# Working Through a Predicted Interface on L-Lysine Cyclodeaminase

The surface covered here belongs to L-lysine cyclodeaminase from Rhodobacterales, an enzyme that converts L-lysine to L-pipecolic acid; the sequence shown may be one domain of it. The binder is a 94-residue miniprotein. No binding measurements enter this document: the structures and the effects of every change are computed.

Target sequence: MTEIISFDEGQNGLDWLALTDALAQGHERPKANVEDVFMYRGKETLLNRSAWIDGMGLAVKCATISPDNKAQGKPMVDGAVFLFSDDNGQLEAIVDFHLVTKWKTAGDSLLAARRLARPDSENILIVGAGTVGRSLWEAYSTVFPNARFNVWNRSIEGAERFAQGCEGVVVASDLESLL

Starting binder sequence, the first template: ETREEKLERLRERLLEFIRKLFDKEDDDDDDDDDDEGIGLVFVDGFKDEEAFDEYMKLLDELFEELEDADEDDDEELEELMSSVDRVFVSLAFQ

Structure prediction before any mutation:
């Protein structure tokens, strides 16, 4: 039947190297047919991105953007990813939106690094101490486990919180000196 | 153009891009729930000259897309923000 995959279930079940292998294999398949729908109501947005790859399947990313939620302490962006069978069109899974965003975003970057970066890189700079930056740290630590990570953020307080939560990460106070 | 000249030109473009990207004026960044939804990662080198050339090509394509974007077009801006969520590939730094 339909699987409902929570963030924690997906996080614990995924592997960064296996994910980048899967992304690379996906590029060898027929090009996806991608269609987007945007619907607006005032400041609110509904975004649907659908992708269909012959022989693989159909995915729909559905997201809402509700800017007024910030004032109420609620997430401004929320959604889900739906996976449908290529064979019969049945709904096979509903996957947590934030899981997919995290793993795809950092996974695409990690795939590129696996192709292009020096394998024994010793110093890595992360720019941005938010959710994406933390996802990048997690992903890159898999491929570069002995690298020293430096984090820069526009807010030095954010970079300091990042470094406190991630062992072996050093705050970079001057972006220009590191580039 | 030498490799060092390419890297310095790249460094200058990247610094300007980062400053623009993290400009936190009153603009609403709808890609974030609670934190900044923007992140870049830089490694300290490339496998070989072919990898460096491929990376430079990818960056040139990205910067051309960013320069062509119409900031007042909400649909184009949302596509650009989604592209920015795709994190940059390795860059040598010292």
């Amino acid at each position: 039947m339909t699987e409902i995959i929570s963030f924690d279930e997906g996080q614990n079940g995924l592997d960064w190297l296996a994910l980048t292998d899967a992304l690379a294999q996906g590029h060898e398949r027929p090009k996806a047919n991608v269609e987007d729908v945007f619907m607006y109501r005032g400041k609110e947005t509904l975004l649907n991105r659908s992708a269909w790859i012959d022989g693989m399947g159909l995915a729909v990313k559905c997201a809402t953007i509700s800017p007024d939620n910030k004032a109420q302490g609620k997430p401004m962006v929320d959604g889900a990813v739906f996976l449908f069978s290529d064979d019969n069109g049945q709904l096979e899974a509903i996957v947590d939106f934030h899981l997919v965003t995290k793993w795809k975003t950092a996974g695409d970057s990690l795939l590129a690094a696996r192709r292009l970066a020096r394998p024994d890189s010793e110093n890595i700079l992360i720019v941005g101490a938010g959710t994406v930056g933390r996802s990048l740290w997690e992903a890159y630590s898999t491929v570069f486990p002995n690298a020293r990570f430096n984090v820069w953020n526009r807010s030095i307080e954010g970079a300091e919180r990042f470094a406190q939560g991630c062992e072996g990460v050093v705050v970079a106070s001057d972006l220009e000196s590191l580039l | 153009e030498t490799r060092e000249e390419k890297l310095e030109r790249l460094r200058e473009r990247l610094l300007e891009f980062i400053r623009k990207l993290f400009d936190k004026e009153d603009d609403d960044d709808d890609d974030d729930d609670d934190d900044e939804g923007i992140g870049l990662v830089f490694v300290d080198g490339f496998k070989d000259e072919e990898a460096f050339d491929e990376y430079m090509k990818l960056l040139d394509e990205l910067f051309e897309e960013l320069e062509d974007a119409d900031e007042d077009d909400d649909e184009e801006l949302e596509e650009l923000m989604s592209s920015v969520d795709r994190v940059f590939v390795s860059l040598a730094f010292q």

The covered surface combines a greasy strand (target Ile124, Leu125, Val127), a helix end and loop rich in arginine (target Arg114 to Arg118), and a tail running from target Leu175 to Leu179. In the template, binder strand 1 (Leu40 to Val43) pairs with the target strand, backbone to backbone. Binder helix 1 lies along the tail, and binder Asp44 and Lys47 reach the arginine-rich region.

Each variant below is compared with the current template. When two changes come together, their separate effects stay unknown unless another variant isolates them.

## Glu25Met and Arg86Glu

Q: Does combining Glu25Met with Arg86Glu sacrifice predicted binding strength?

A: No, predicted strength is preserved, and the template stays as it is. Binder Glu25, in the loop after helix 1, only grazes target Arg154, and Met25 does the same. Binder Arg86, in a loop near the far end, has no lasting target contact, and neither does Glu86. Both positions probably tolerate change because so little rests on them.

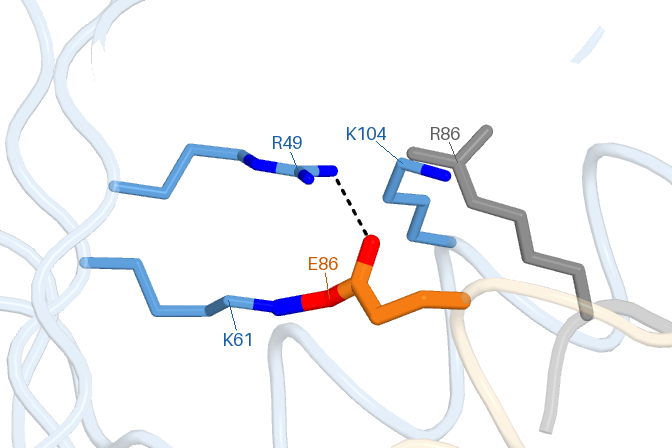
Arg86Glu, with the old binder laid onto the new pose: old side chain gray, new one orange, target Arg49, Lys61 and Lys104 blue. Each close-up shows one of several predicted models, with close polar atoms joined by dashes; the discussion ignores those that don't recur across predictions.

## Val43Met and Lys47Ile

Q: Does the pair Val43Met and Lys47Ile improve predicted complementarity at the interface with the target?

A: No, binding is predicted to worsen, and the template is kept. On strand 1, Met43 keeps Val43's contacts with target Ala117, Ile124 and Tyr140 and adds Phe144. In the following loop, the Lys47 side chain hydrogen-bonds to the backbone of target Arg114 and Arg115. Ile47 keeps only the backbone pairing with Leu116 and packing on Leu116 and Pro119. A likely factor is that isoleucine's side chain cannot hydrogen-bond.

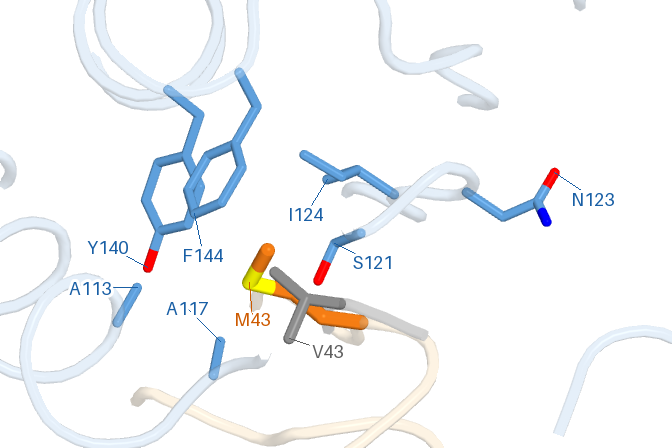
Val43Met, with target Ala113, Ala117, Ser121, Asn123, Ile124, Tyr140 and Phe144.

## Arg11Lys and Gly37His

Q: Is predicted complex formation with the target favoured or disfavoured by Arg11Lys plus Gly37His?

A: Neither; formation is predicted to be unaffected, and the template stands. On helix 1, Lys11 repeats what Arg11 does: its side chain hydrogen-bonds to the backbone of target Glu176 and Leu179 and packs against Leu179. Loop residue 37 touches target Val132 only lightly, as glycine or histidine. Lysine probably substitutes well because it is also long and positively charged.

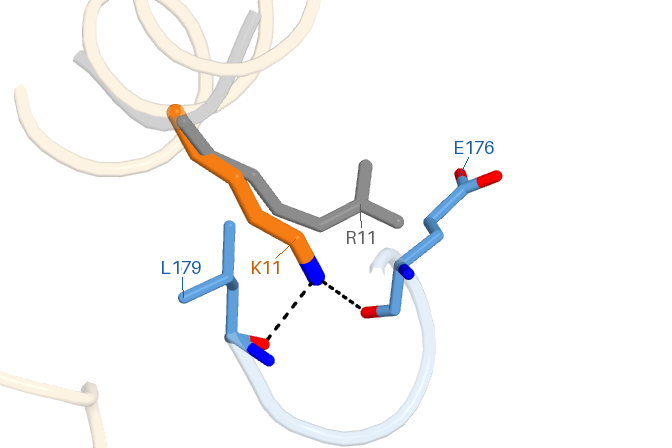
Arg11Lys, with target Glu176 and Leu179.

## Phe42Tyr and Val43Ala

Q: Does making Phe42Tyr and Val43Ala together sacrifice predicted binding strength?

A: Yes, some strength is predicted to be sacrificed, so the template is unchanged. On strand 1, Tyr42 retains Phe42's backbone pairing with target Leu125 and its packing on Leu125, Val127 and Leu179. Ala43, however, merely brushes target Ala117 and Ile124, where Val43 packs firmly, and it loses Tyr140. The smaller side chain plausibly fills the greasy patch less well, though the tyrosine's share is unresolved.

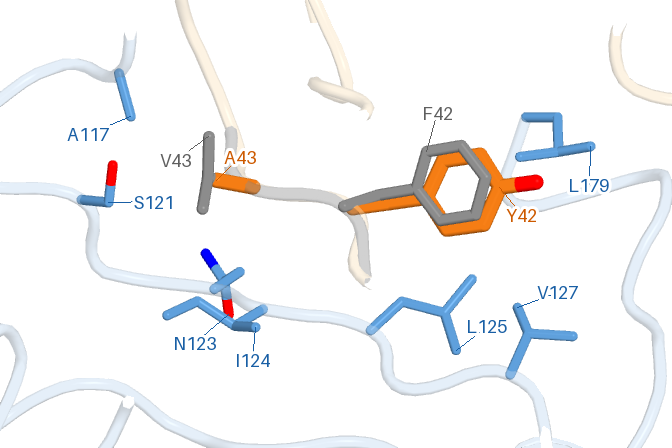
Phe42Tyr and Val43Ala, with target Ala117, Ser121, Asn123, Ile124, Leu125, Val127 and Leu179.

## Glu49Asp and Phe93Leu

Q: Does Glu49Asp with Phe93Leu improve predicted complementarity at the interface with the target?

A: No, binding is predicted to be essentially unchanged, and the template remains. Binder Glu49, on helix 2, has no steady target contact, and Asp49 has none either. Near the binder's end, Phe93 packs on target Asn123 and Leu125, whereas Leu93 only skims Leu178. The lost packing does not show up in the prediction, which suggests that the aromatic ring is not essential here.

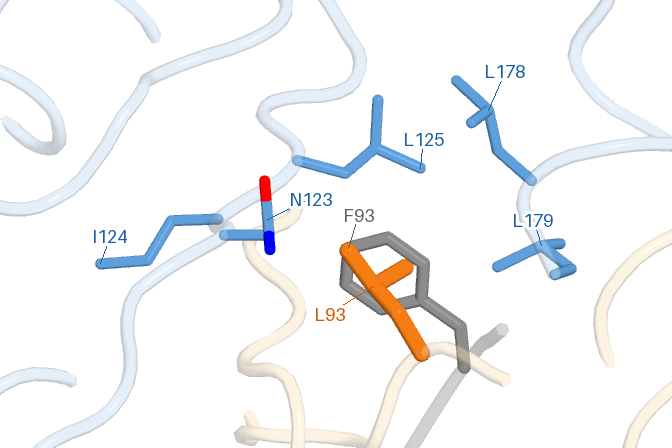
Phe93Leu, with target Asn123, Ile124, Leu125, Leu178 and Leu179.

## Arg11Leu and Phe46Ile

Q: Is predicted complex formation with the target favoured or disfavoured by Arg11Leu and Phe46Ile?

A: Disfavoured, according to the prediction; the template holds its place. Leu11 loses every steady contact that Arg11 makes with target Glu176 and Leu179. In the loop after strand 1, Ile46 has the same light contacts as Phe46 with target Leu116, Ala117 and Arg118. Binder Asp44 also loses its salt bridge with target Arg118. Leucine's inability to hydrogen-bond through its side chain is a reasonable partial explanation, given that Lys11 keeps those bonds.

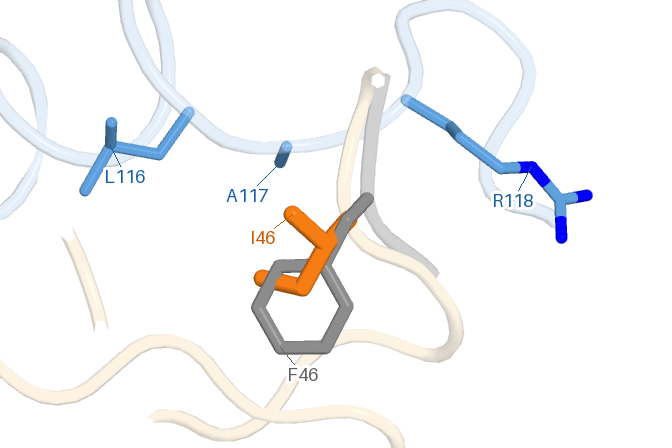
Phe46Ile, with target Leu116, Ala117 and Arg118.

## Glu54Ile and Val87Ile

Q: Does the combination of Glu54Ile and Val87Ile sacrifice predicted binding strength?

A: No, predicted strength is preserved, and the template does not move. On helix 2, Ile54 gives up Glu54's salt bridge with target Arg115 but still packs on Leu116. On strand 2, Val87 packs on target Ser109, a contact that Ile87 lacks. The contacts alone would suggest a loss; perhaps the retained greasy packing at residue 54 offsets it.

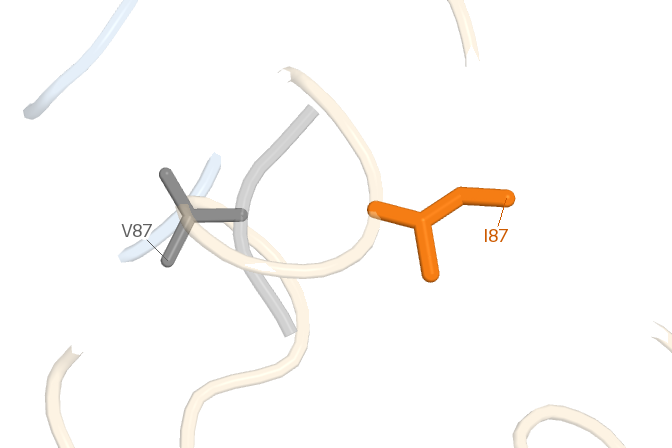
Val87Ile, with the old binder laid onto the new pose and no target residue close enough to be drawn.

## Asp31Thr and Asp85Pro

Q: Does Asp31Thr together with Asp85Pro improve predicted complementarity at the interface with the target?

A: Yes, binding is predicted to improve, and both changes enter the template. Neither aspartate, each in a loop, has a steady target contact. Thr31 only grazes target Lys70, but Pro85 packs on Ala112 and its backbone hydrogen-bonds to Ser109. Elsewhere, the binder Glu36 side chain now hydrogen-bonds to target Thr131. A nonpolar proline plausibly suits Ala112 better than a charged aspartate, although the two changes are not separated.

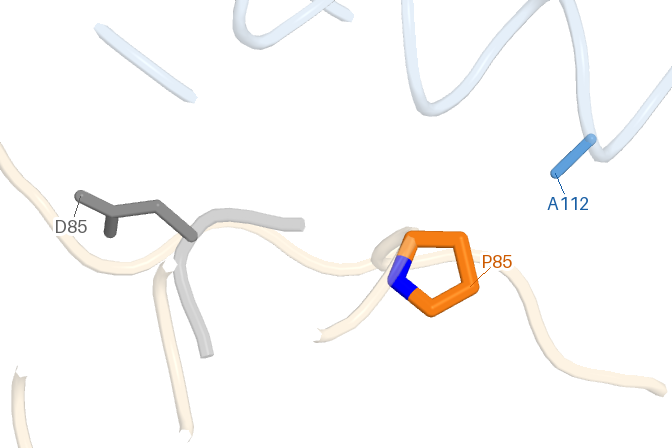
Asp85Pro, with the old binder laid onto the new pose and target Ala112.

## Gly37Ala and Leu40Asn

Q: Is predicted complex formation with the target favoured or disfavoured by Gly37Ala with Leu40Asn?

A: Strongly disfavoured, by prediction, so the template keeps Gly37 and Leu40. Ala37 touches target Val132 as lightly as Gly37 does. Asn40, on strand 1, even keeps the backbone pairing with target Val127. The listed contacts therefore do not account for so large a drop; a polar side chain replacing a greasy one is a possible cause.

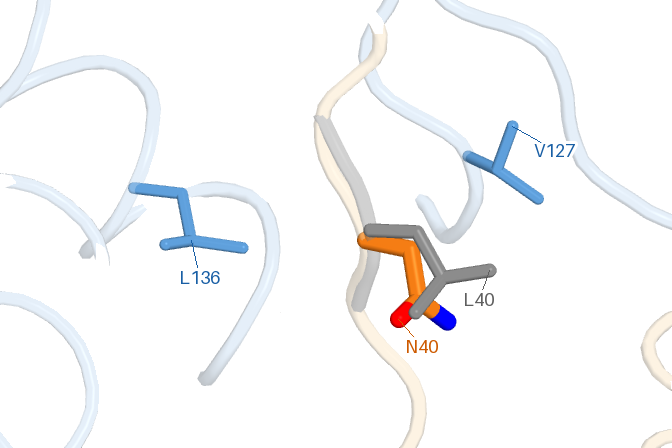
Leu40Asn, with target Val127 and Leu136.

## Glu36Arg and Ser90Thr

Q: Does Glu36Arg plus Ser90Thr sacrifice predicted binding strength?

A: Yes, strength is predicted to be sacrificed, and the template is retained. In the loop before strand 1, Glu36 pairs backbone to backbone with target Thr131 and Val132, while its side chain hydrogen-bonds to Thr131. Arg36 has no steady target contact. Thr90 preserves Ser90's side-chain hydrogen bond to the backbone of target Leu178 and its packing on Leu179. The lost Glu36 contacts are the likelier explanation.

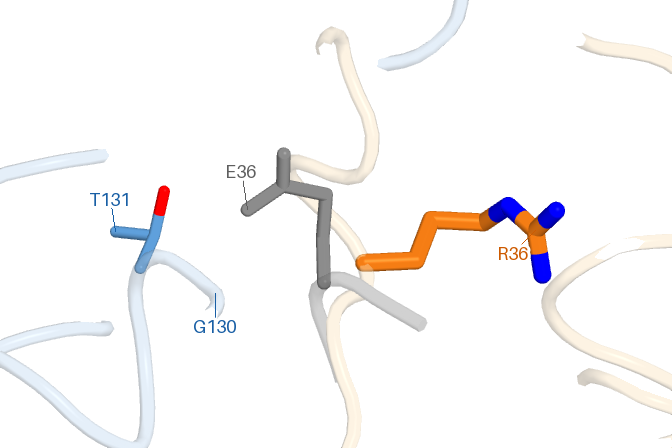
Glu36Arg, with target Gly130 and Thr131.

## Asp29Gln and Phe42Glu

Q: Does pairing Asp29Gln with Phe42Glu improve predicted complementarity at the interface with the target?

A: No, binding is predicted to worsen greatly, and the template stays put. In the binder's acidic loop, Asp29 forms a salt bridge with target Lys70, which neutral Gln29 cannot. On strand 1, Glu42 keeps the backbone pairing with target Leu125 and packing on Leu179, but loses packing on Leu125 and Val127. A charged side chain is probably a poor match for this greasy surface.

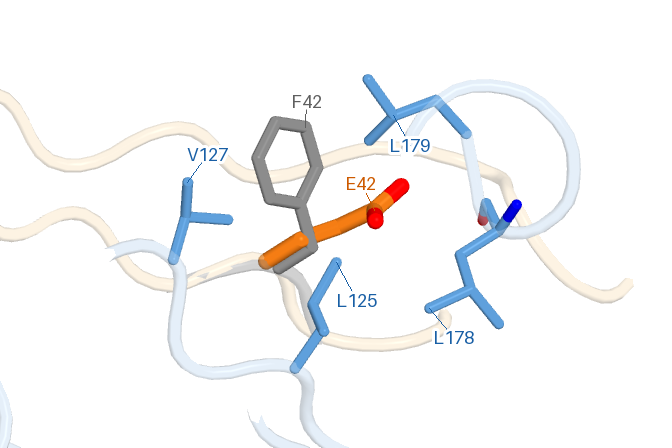
Phe42Glu, with target Leu125, Val127, Leu178 and Leu179.

## Phe42Ser and Glu79Lys

Q: Is predicted complex formation with the target favoured or disfavoured by Phe42Ser and Glu79Lys?

A: Disfavoured, the prediction says, and the template is untouched. Ser42 keeps the backbone pairing and some packing on target Leu125, but loses Phe42's packing on Val127 and Leu179. On helix 3, Glu79 has no steady target contact, while Lys79 packs on target Phe38. That new contact does not rescue the variant. Serine is probably too small and polar to replace phenylalanine here.

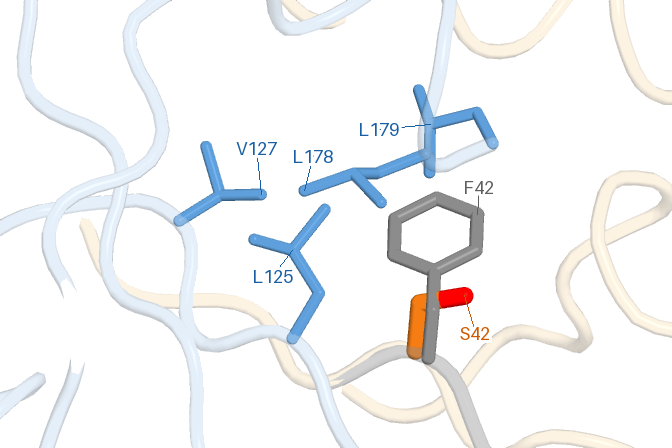
Phe42Ser, with target Leu125, Val127, Leu178 and Leu179.

## Phe22Asn and Asp23Lys

Q: Does Phe22Asn alongside Asp23Lys sacrifice predicted binding strength?

A: Yes, a loss of strength is predicted, and the template is kept. Near the end of helix 1, Phe22 packs on target Val127, Trp152 and Arg154. Asn22 keeps the last two and the backbone hydrogen bond to Arg154, but loses Val127. Lys23 gives up Asp23's light touch on Arg154. Placing positive charge near an arginine may contribute, as may the loss of a greasy ring.

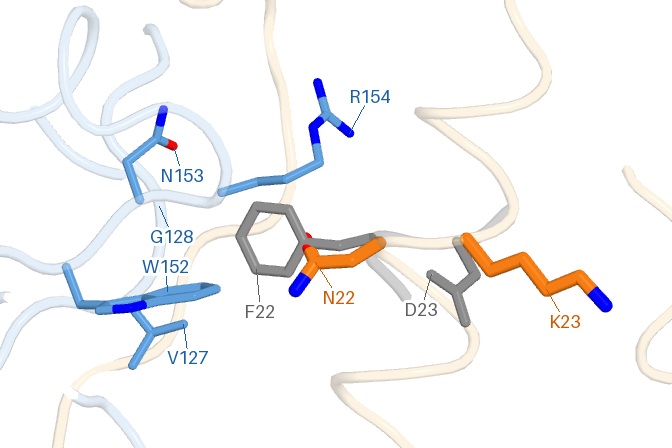
Phe22Asn and Asp23Lys, with target Val127, Gly128, Trp152, Asn153 and Arg154.

## Leu15His and Phe22Leu

Q: Does Leu15His with Phe22Leu improve predicted complementarity at the interface with the target?

A: No, binding is predicted to worsen, leaving the template as before. On helix 1, Leu15 packs on target Leu175, Glu176 and Leu179; His15 keeps only Leu179. Leu22 still packs on Trp152 and retains the backbone hydrogen bond to Arg154, but loses packing on Val127 and Arg154. The smaller side chain at 22 and the more polar one at 15 plausibly both cost contact.

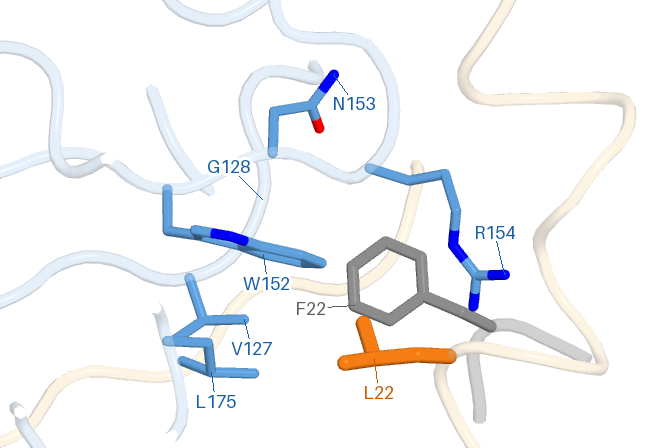
Phe22Leu, with target Val127, Gly128, Trp152, Asn153, Arg154 and Leu175.

## Ala92Lys and Phe93Leu

Q: Is predicted complex formation with the target favoured or disfavoured by Ala92Lys together with Phe93Leu?

A: Favoured, by prediction, and both changes join the template. Near the binder's end, Ala92 packs on target Leu178 and Leu179. Lys92 keeps Leu179, and its side chain adds a hydrogen bond to that residue's backbone, which alanine's cannot. Leu93 retains Phe93's packing on Leu125 and Leu178, and its backbone hydrogen-bonds to Asn123. Phe93Leu appears neutral alongside Glu49Asp, which hints at a role for Lys92 without proving it.

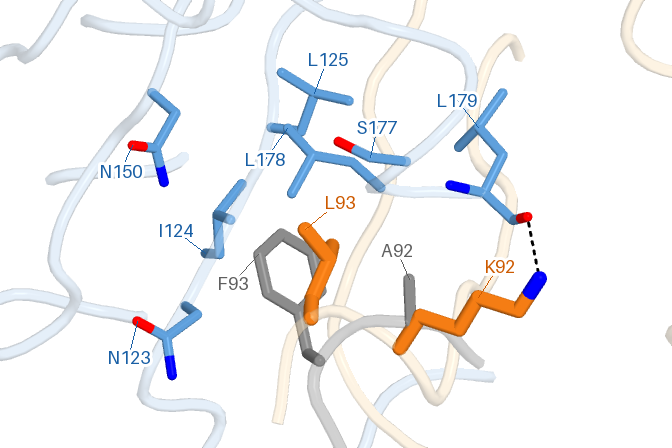
Phe93Leu and Ala92Lys, with target Asn123, Ile124, Leu125, Asn150, Ser177, Leu178 and Leu179.

## The Best Design and What the Target Wants

The last template is the best design overall, with a large predicted gain over the start. It carries Asp31Thr, Asp85Pro, Ala92Lys and Phe93Leu.

Final binder sequence: ETREEKLERLRERLLEFIRKLFDKEDDDDDTDDDDEGIGLVFVDGFKDEEAFDEYMKLLDELFEELEDADEDDDEELEELMSSVPRVFVSLKLQ

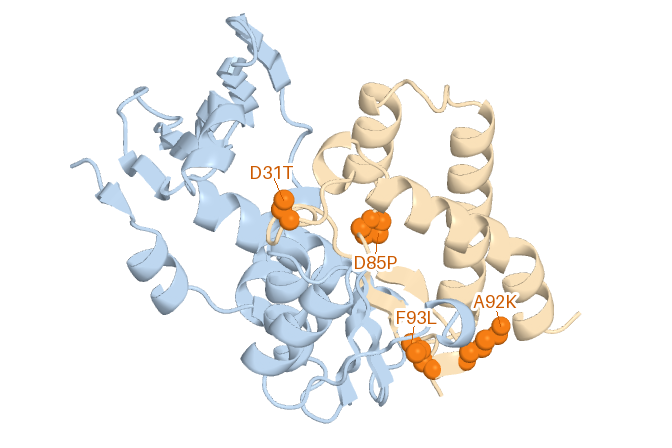
The whole final complex, target pale blue and binder pale orange, with side chains that differ from the start as orange spheres.

The predictions favor a greasy strand 1 on the binder, facing the target's own strand. Position 42 wants phenylalanine: serine and glutamate both come out worse, glutamate in the poorest company, and tyrosine is unproven because it arrives with Val43Ala. Leu40 and Val43 also look worth keeping, though each was changed only alongside another residue.

On helix 1, position 11 wants a long, positively charged side chain that can hydrogen-bond to the target's tail; arginine and lysine both serve. Phe22 and Leu15 appear to favor their greasy side chains, again with shared evidence.

In the loops, Glu36 suits target Thr131, and Lys47 suits the backbone around Arg114. Proline at 85 and the Lys92 and Leu93 pair accompany predicted gains. Acidic residues near target Lys70, Arg154 and Arg161 make sensible charge partners, but they are not individually proven.

What to avoid, on these predictions, is polar or charged side chains on strand 1's greasy face, and trading away side chains that hydrogen-bond to the target's backbone.